# Nanobody variants against a Ryr domain-containing protein

The target was a ryanodine receptor Ryr domain-containing protein from Mycobacteriaceae: MWSGPVEPIAQAIHERWRSAQIAAGKPAPSWQELDESRRESSRDQARDIPAKLRAVGCDIAPLDRTRANDFAFADEEVERLASAEHARWVRERTADGWTPGDKDAARKTTPYLVPFEELPAEIADYDRDAVREIPRLLASVGLRVVRGRTPTLAP

Starting nanobody, numbered sequentially along its chain: QVQLQESGGGLVQPGGSLRLSCAASGFTFDVSEDSWVRQAPGEGREWVSYINDWYDFIYYADSVKGRFTIARDNVKNTLYLLMDSLKSDDTAVYYCARSKAPMYGVVRPNTEIVWGQGTQVTVSS

Co-folded model of the target and the binder:
């Protein structure tokens, strides 16, 4: 199984969030200041990126600094990948003991343990945004998205 | 219309306690990041605490750790700051703030923050 550079990508996920907090004037912890469960959440996101890319006929290559890095997913690719990202999040939450219910972090309940198609539009947009950020996230660690692989067969 | 209204400020002696409340109305966000920010006279803004509704993450400034507790009641759409062991250095106007919660580390070039009007906390003997 291809594992890729999971740790650099996971750190980049956190550092992009941290940079946004700092730009808004908010303090944010460094990667090293996080507890292990928070770091593992970012690693889970990072591990799933190669499978997402294969599902839409894409792969990872080194960033080519002689060319513009302007890759963007087509809208239908974003929908498929957002659905996959939501499914990943559901598996992560379920494995961490979350159950359906009113939003309550202390009790580990959330109304969003539902299929992607049943999500409120605002919540589904978060998954779409996460997918759209993949090319910039990979670029931040010297990687890029390329087309040309045969897509993995859809279920 | 989005509005935030703080309450619960006042005059208290050192070592005392206060509970600040921030009632939110008119919000359409399903997921938010809620903050308490304070500003003492002649000082810049200091982020005291924030809670991210998606990441289950809570931040506290070092100056308040162990003394302040942020809490959110999603049913009442109300944010709280429980302040214990108050010191004179805690004297400030306290504002609540709300923005759309970031998810999965998404970068946003312009973060729109809605601010309350503020409530005065004065710690004096």
């Amino acid at each position: 199984m291809w594992s890729g550079p999971v740790e650099p990508i996971a750190q980049a996920i956190h550092e992009r969030w941290r940079s946004a907090q700092i730009a808004a004037g908010k303090p944010a912890p460094s990667w090293q200041e996080l507890d292990e469960s928070r770091r593992e959440s970012s690693r889970d996101q990072a591990r799933d990126i190669p499978a997402k890319l294969r599902a839409v006929g894409c792969d990872i290559a080194p960033l080519d600094r002689t060319r513009a890095n302007d890759f963007a997913f087509a809208d239908e690719e974003v929908e498929r990948l957002a659905s996959a990202e939501h499914a990943r999040w559901v598996r992560e939450r379920t494995a961490d003991g979350w159950t359906p219910g009113d939003k309550d972090a202390a009790r580990k309940t959330t109304p969003y343990l539902v299929p992607f198609e049943e999500l409120p539009a605002e919540i589904a947009d978060y998954d779409r945004d996460a997918v759209r950020e993949i090319p910039r996230l990979l670029a931040s660690v010297g990687l890029r998205v390329v087309r040309g692989r045969t897509p993995t067969l859809a279920p | 219309q989005v509005q935030l209204q703080e309450s619960g400020g006042g005059l208290v002696q050192p070592g005392g306690s206060l509970r600040l409340s921030c009632a939110a109305s008119g919000f359409t966000f399903d997921v938010s990041e809620d903050s308490w920010v304070r500003q003492a006279p002649g000082e810049g803004r200091e982020w005291v605490s924030y809670i991210n509704d998606w990441y289950d993450f809570i931040y506290y400034a070092d100056s308040v750790k162990g003394r302040f507790t942020i809490a959110r009641d999603n049913v009442k759409n109300t944010l709280y700051l429980l302040m214990d062991s108050l010191k004179s250095d805690d004297t400030a106007v306290y504002y609540c703030a709300r923005s759309k919660a970031p998810m999965y580390g998404v970068v946003r070039p312009n973060t729109e923050i809605v601010w309350g009007q503020g409530t005065q906390v004065t710690v004096s003997s």

None of these binders was made or tested; all structures and binding effects are predictions.

## D56R and G105D

Predicted binding verdict for D56R with G105D: worsened. Binder Arg56 gained a salt bridge to target Asp96, but Asp105, like the glycine before it, only grazed the target. Nearby in CDR3, Pro102 lost its packing on target Trp17 and Val106 on target Asp129, so the added charge may have unsettled the loop.

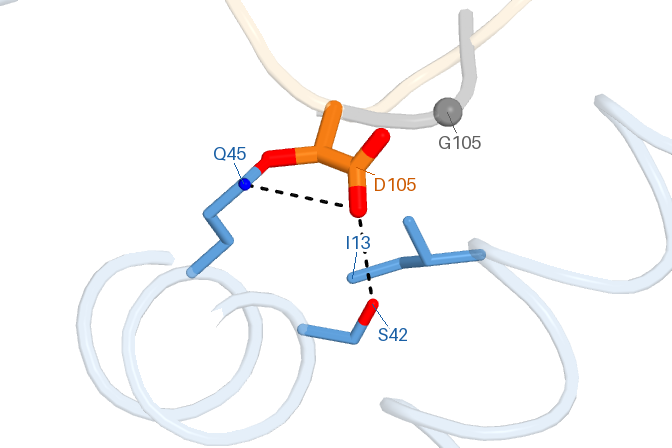
G105D near target Ile13, Ser42 and Gln45 (blue), with the old side chain gray, the new one orange and the old binder laid onto the new pose. Throughout, dashed lines are the polar contacts of just the one model drawn; the description keeps to bonds found in a majority of the models.

## F29Y and Y55G

Once F29Y and Y55G were introduced, the nanobody became a weaker predicted binder. Its Tyr29 gained a backbone hydrogen bond to target Lys103, while Gly55 gave up the tyrosine's packing on target Trp17 and Arg38. Binder Tyr50 also lost its hydrogen bonds, suggesting a loosened CDR2.

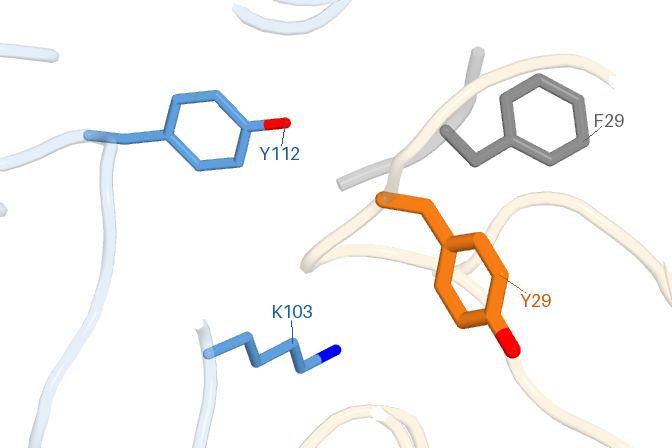
F29Y near target Lys103 and Tyr112, with the old binder laid onto the new pose.

## D30E

Computationally, the binder carrying D30E bound favorably compared with the starting design, and it became the working design. In CDR1, Glu30 kept the aspartate's contacts, added a hydrogen bond to target Tyr112 and newly packed against target Tyr112, Pro120 and Glu122. The extra methylene probably supplied useful reach, although the like charge of Glu122 remained close.

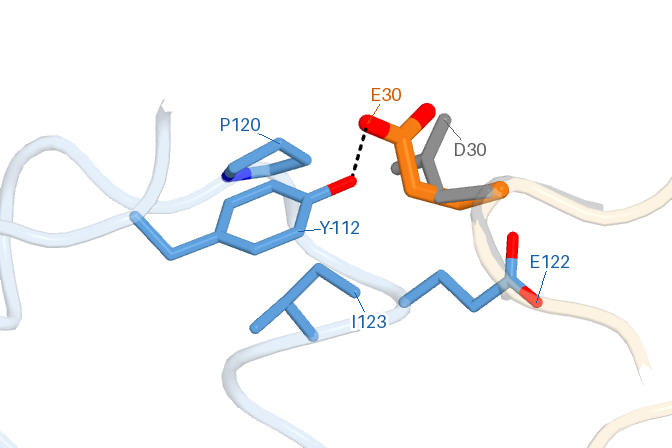
D30E among target Tyr112, Pro120, Glu122 and Ile123.

## E33Y, D56Y and F57Y

For predicted binding, the combination of E33Y, D56Y and F57Y was strongly detrimental. Binder Glu33 had hydrogen-bonded to target Gln21 and paired with target Lys26, while Asp56 rested on target Ala105 and Phe57 on target Trp17, Pro29 and Arg38. The variant could not be placed reliably, so loss of the salt bridge is only a plausible cause.

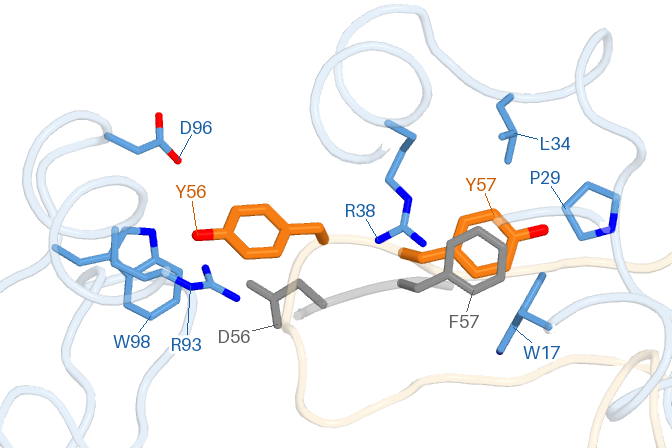
F57Y and D56Y laid onto the earlier pose, near target Trp17, Pro29, Arg38 and Trp98.

## K100P, P102L and N110D

The binder bearing K100P, P102L and N110D was predicted to stick worse than the working design. Its Pro100 lost the lysine's packing on target Glu122 and Tyr126, and Leu102 met target Ala20 where the proline had met Trp17. Binder position 110 had little contact to lose, making the other two changes likelier causes, though neither was isolated.

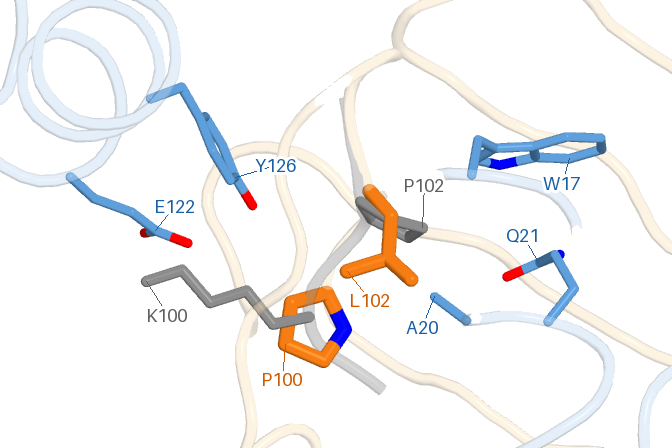
P102L and K100P near target Trp17, Ala20, Glu122 and Tyr126.

## F29Y, F57D and R108S

Predicted binding verdict for F29Y, F57D and R108S together: improved. Binder Asp57 traded packing on target Trp17 and Pro29 for a salt bridge to target Arg38. Binder Ser108 lost the arginine's bridge to target Asp129, and position 29 still only brushed target Glu122. Pairing an acid with Arg38 may have outweighed the losses, but the credit cannot be divided. All three changes were carried forward.

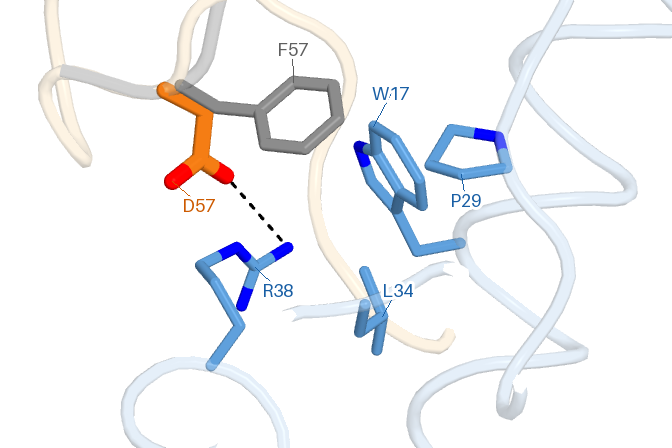
F57D beside target Trp17, Pro29, Leu34 and Arg38.

## G105A

With G105A introduced, the nanobody became a weaker binder in the prediction. The new methyl group packed against target Ile13 and Trp17, which glycine had only skimmed, but binder Glu30 lost its packing on target Pro120 and Ile123. Even a small side chain here may alter how the binder sits.

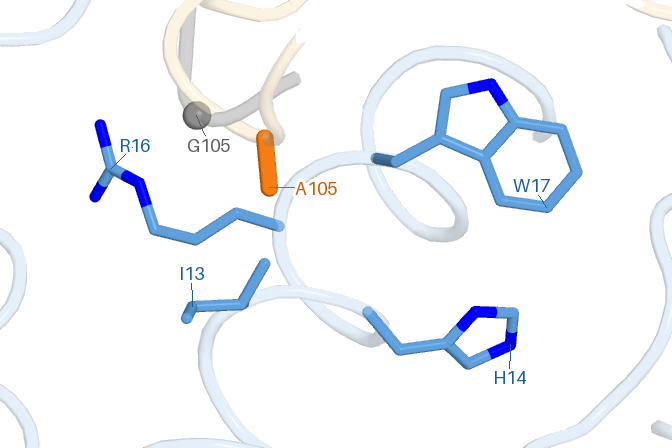
G105A beside target Ile13, His14, Arg16 and Trp17.

## W54P and Y104R

Computationally, the binder carrying W54P and Y104R bound unfavorably compared with the working design. Its Pro54 lost the tryptophan's packing on target Trp89 and backbone hydrogen bond to target Arg93. Binder Arg104 exchanged contacts with target Trp17 and Arg38 for salt bridges to target Glu85 and Asp127, close to the like charge of target Arg88. The pose shifted, and the new bridges apparently could not compensate for the missing aromatic rings.

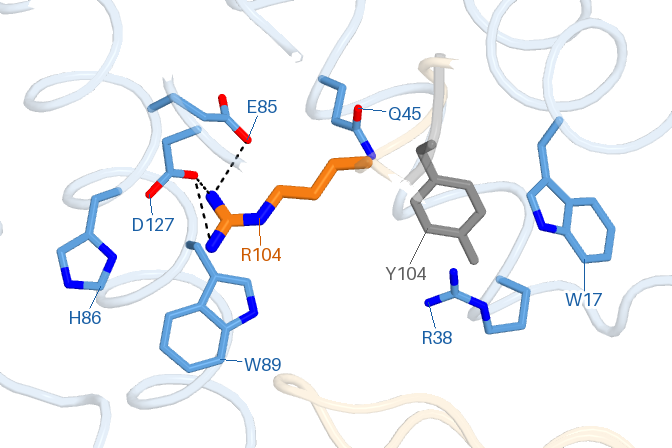
Y104R among target Trp17, Arg38, Glu85, Trp89 and Asp127.

## D53Y and A101W

For modelled binding, D53Y with A101W was highly detrimental. Binder Tyr53 lacked the aspartate's salt bridge to target Lys103. Binder Trp101 leaned on target Trp17 and Gln21, losing the alanine's backbone hydrogen bond to target Tyr126. The nanobody moved, perhaps to accommodate the bulk, and its Glu30 lost hydrogen bonds.

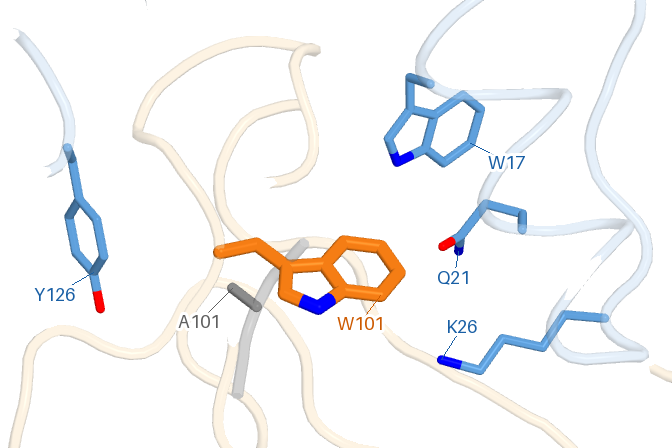
A101W near target Trp17, Gln21, Lys26 and Tyr126.

## E33L and D53G

The binder bearing E33L and D53G was expected to stick far worse than the working design. The changes removed the acids paired with target Lys26 and Lys103, respectively. No dependable pose emerged, but the result fits a need for at least one of these salt bridges.

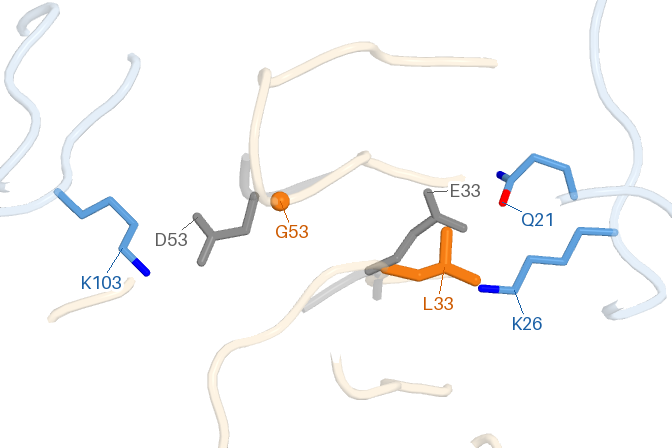
E33L and D53G laid onto the earlier pose, near target Gln21, Lys26 and Lys103.

## M103I

Predicted binding verdict for M103I: steady. Isoleucine lay against target Tyr126 as methionine had, suggesting that either hydrophobic side chain suits this ring. The working design kept Met103.

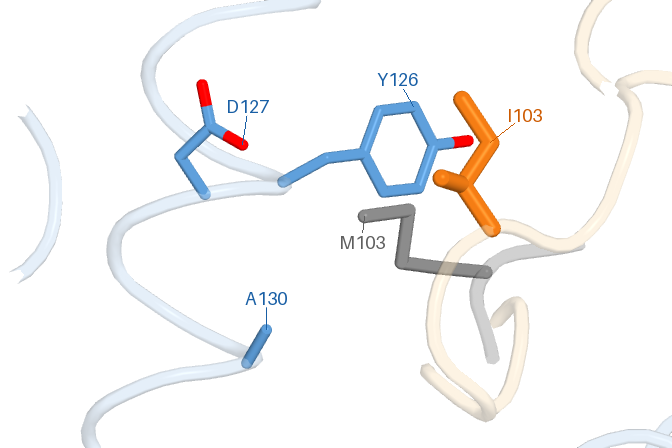
M103I beside target Tyr126, Asp127 and Ala130.

## E30K, W54I and M103F

Once E30K, W54I and M103F were introduced, predicted binding became weaker. Despite its complementary charge, binder Lys30 kept only a backbone hydrogen bond to target Glu122. In a shifted pose, binder Ile54 left target Trp89, Tyr112 and Ile123 for Tyr126, while binder Phe103 added packing on target Asp127. The losses at positions 30 and 54 probably dominated.

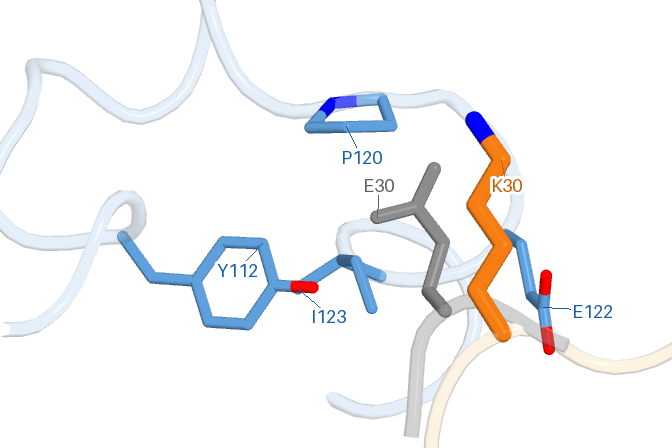
E30K among target Tyr112, Pro120, Glu122 and Ile123.

## Y55D and D57F

Computationally, the binder carrying Y55D and D57F bound favorably compared with the working design, and both changes were kept. Binder Tyr55 had by then only grazed target Arg93, whereas Asp55 took over the salt bridge to target Arg38. The restored Phe57 again covered target Trp17, Pro29 and Arg38. The gain probably came from having charge pairing and aromatic packing at once.

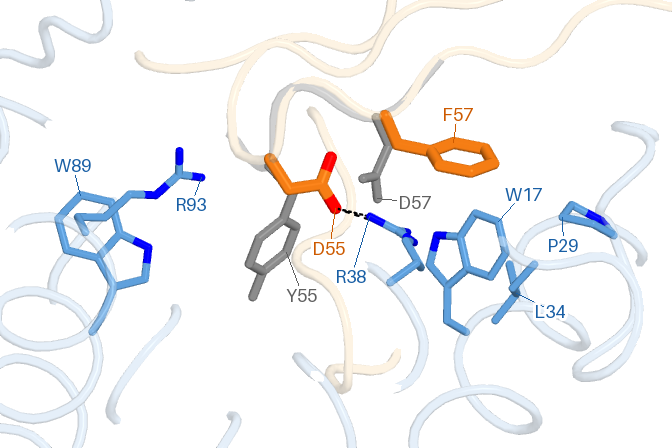
D57F and Y55D near target Trp17, Pro29, Arg38 and Arg93.

## Y59V, V106I and V107F

For computed binding, the set of Y59V, V106I and V107F was detrimental. In the binder, Val59 added contact with target Pro29, Ile106 added target Tyr126, and Phe107 met target Ala20 instead of Arg16. The pose shifted, costing binder Val31 its packing on target Ile123 and Tyr126, and binder Trp47 its hydrogen bond to target Gly25. These losses may have outweighed the local gains.

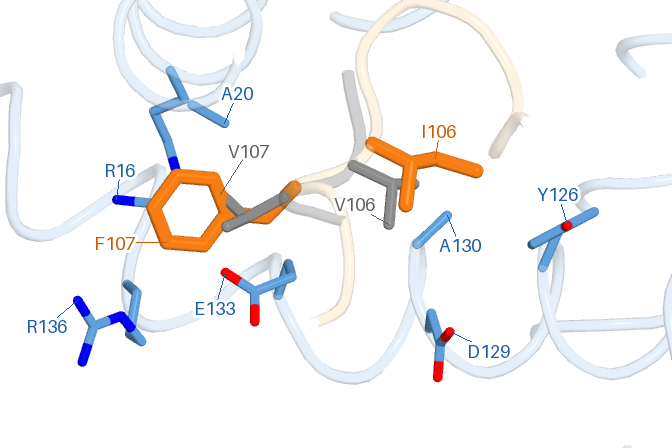
V106I and V107F near target Arg16, Ala20, Tyr126 and Ala130.

## V31W

The binder bearing V31W was predicted to stick much worse than the working design. Tryptophan retained the valine's contacts with target Tyr112 and Ile123 but exchanged target Tyr126 for Lys103. The indole may be too large for this site, though the contacts alone do not explain so large a drop.

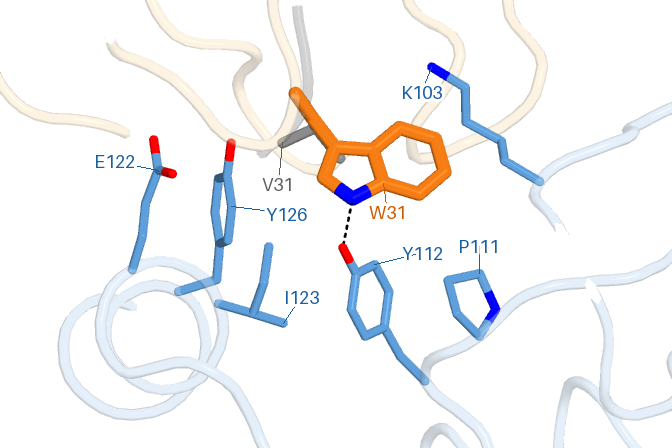
V31W among target Lys103, Tyr112, Ile123 and Tyr126.

## F29Y, D30E, Y55D and R108S combined

The best design overall carried these four changes, and its predicted binding was far better than that of the start, with a confidently modelled interface.

Its sequence: QVQLQESGGGLVQPGGSLRLSCAASGFTYEVSEDSWVRQAPGEGREWVSYINDWDDFIYYADSVKGRFTIARDNVKNTLYLLMDSLKSDDTAVYYCARSKAPMYGVVSPNTEIVWGQGTQVTVSS

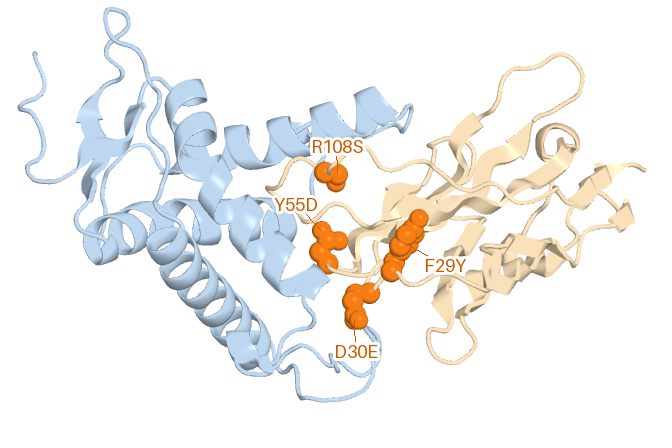
The whole complex, with the target pale blue, the binder pale orange and the side chains changed by F29Y, D30E, Y55D and R108S as orange spheres.

## What the predictions favor

The predictions favored acids facing the target's basic residues: binder Glu33 for Lys26, Asp53 for Lys103 and Asp55 for Arg38. They also favored aromatic packing, with binder Trp54 on target Trp89, Tyr112 and Ile123, and binder Phe57 and Tyr104 on target Trp17 and Arg38. These preferences are inferred from combined changes, and the separate value of binder Tyr29 and Ser108 remained unknown.

Single changes gave clearer guidance. Near target Tyr112 and Ile123, the binder did better with glutamate than aspartate at position 30, and with a compact valine at 31. Glycine was preferred at 105, while 103 accepted methionine or isoleucine against target Tyr126.

The predictions argued against bulk at binder position 31 and probably 101, side chains at 105, and removing the acids at 33 and 53. New local contacts were often a poor trade when established ones were lost elsewhere.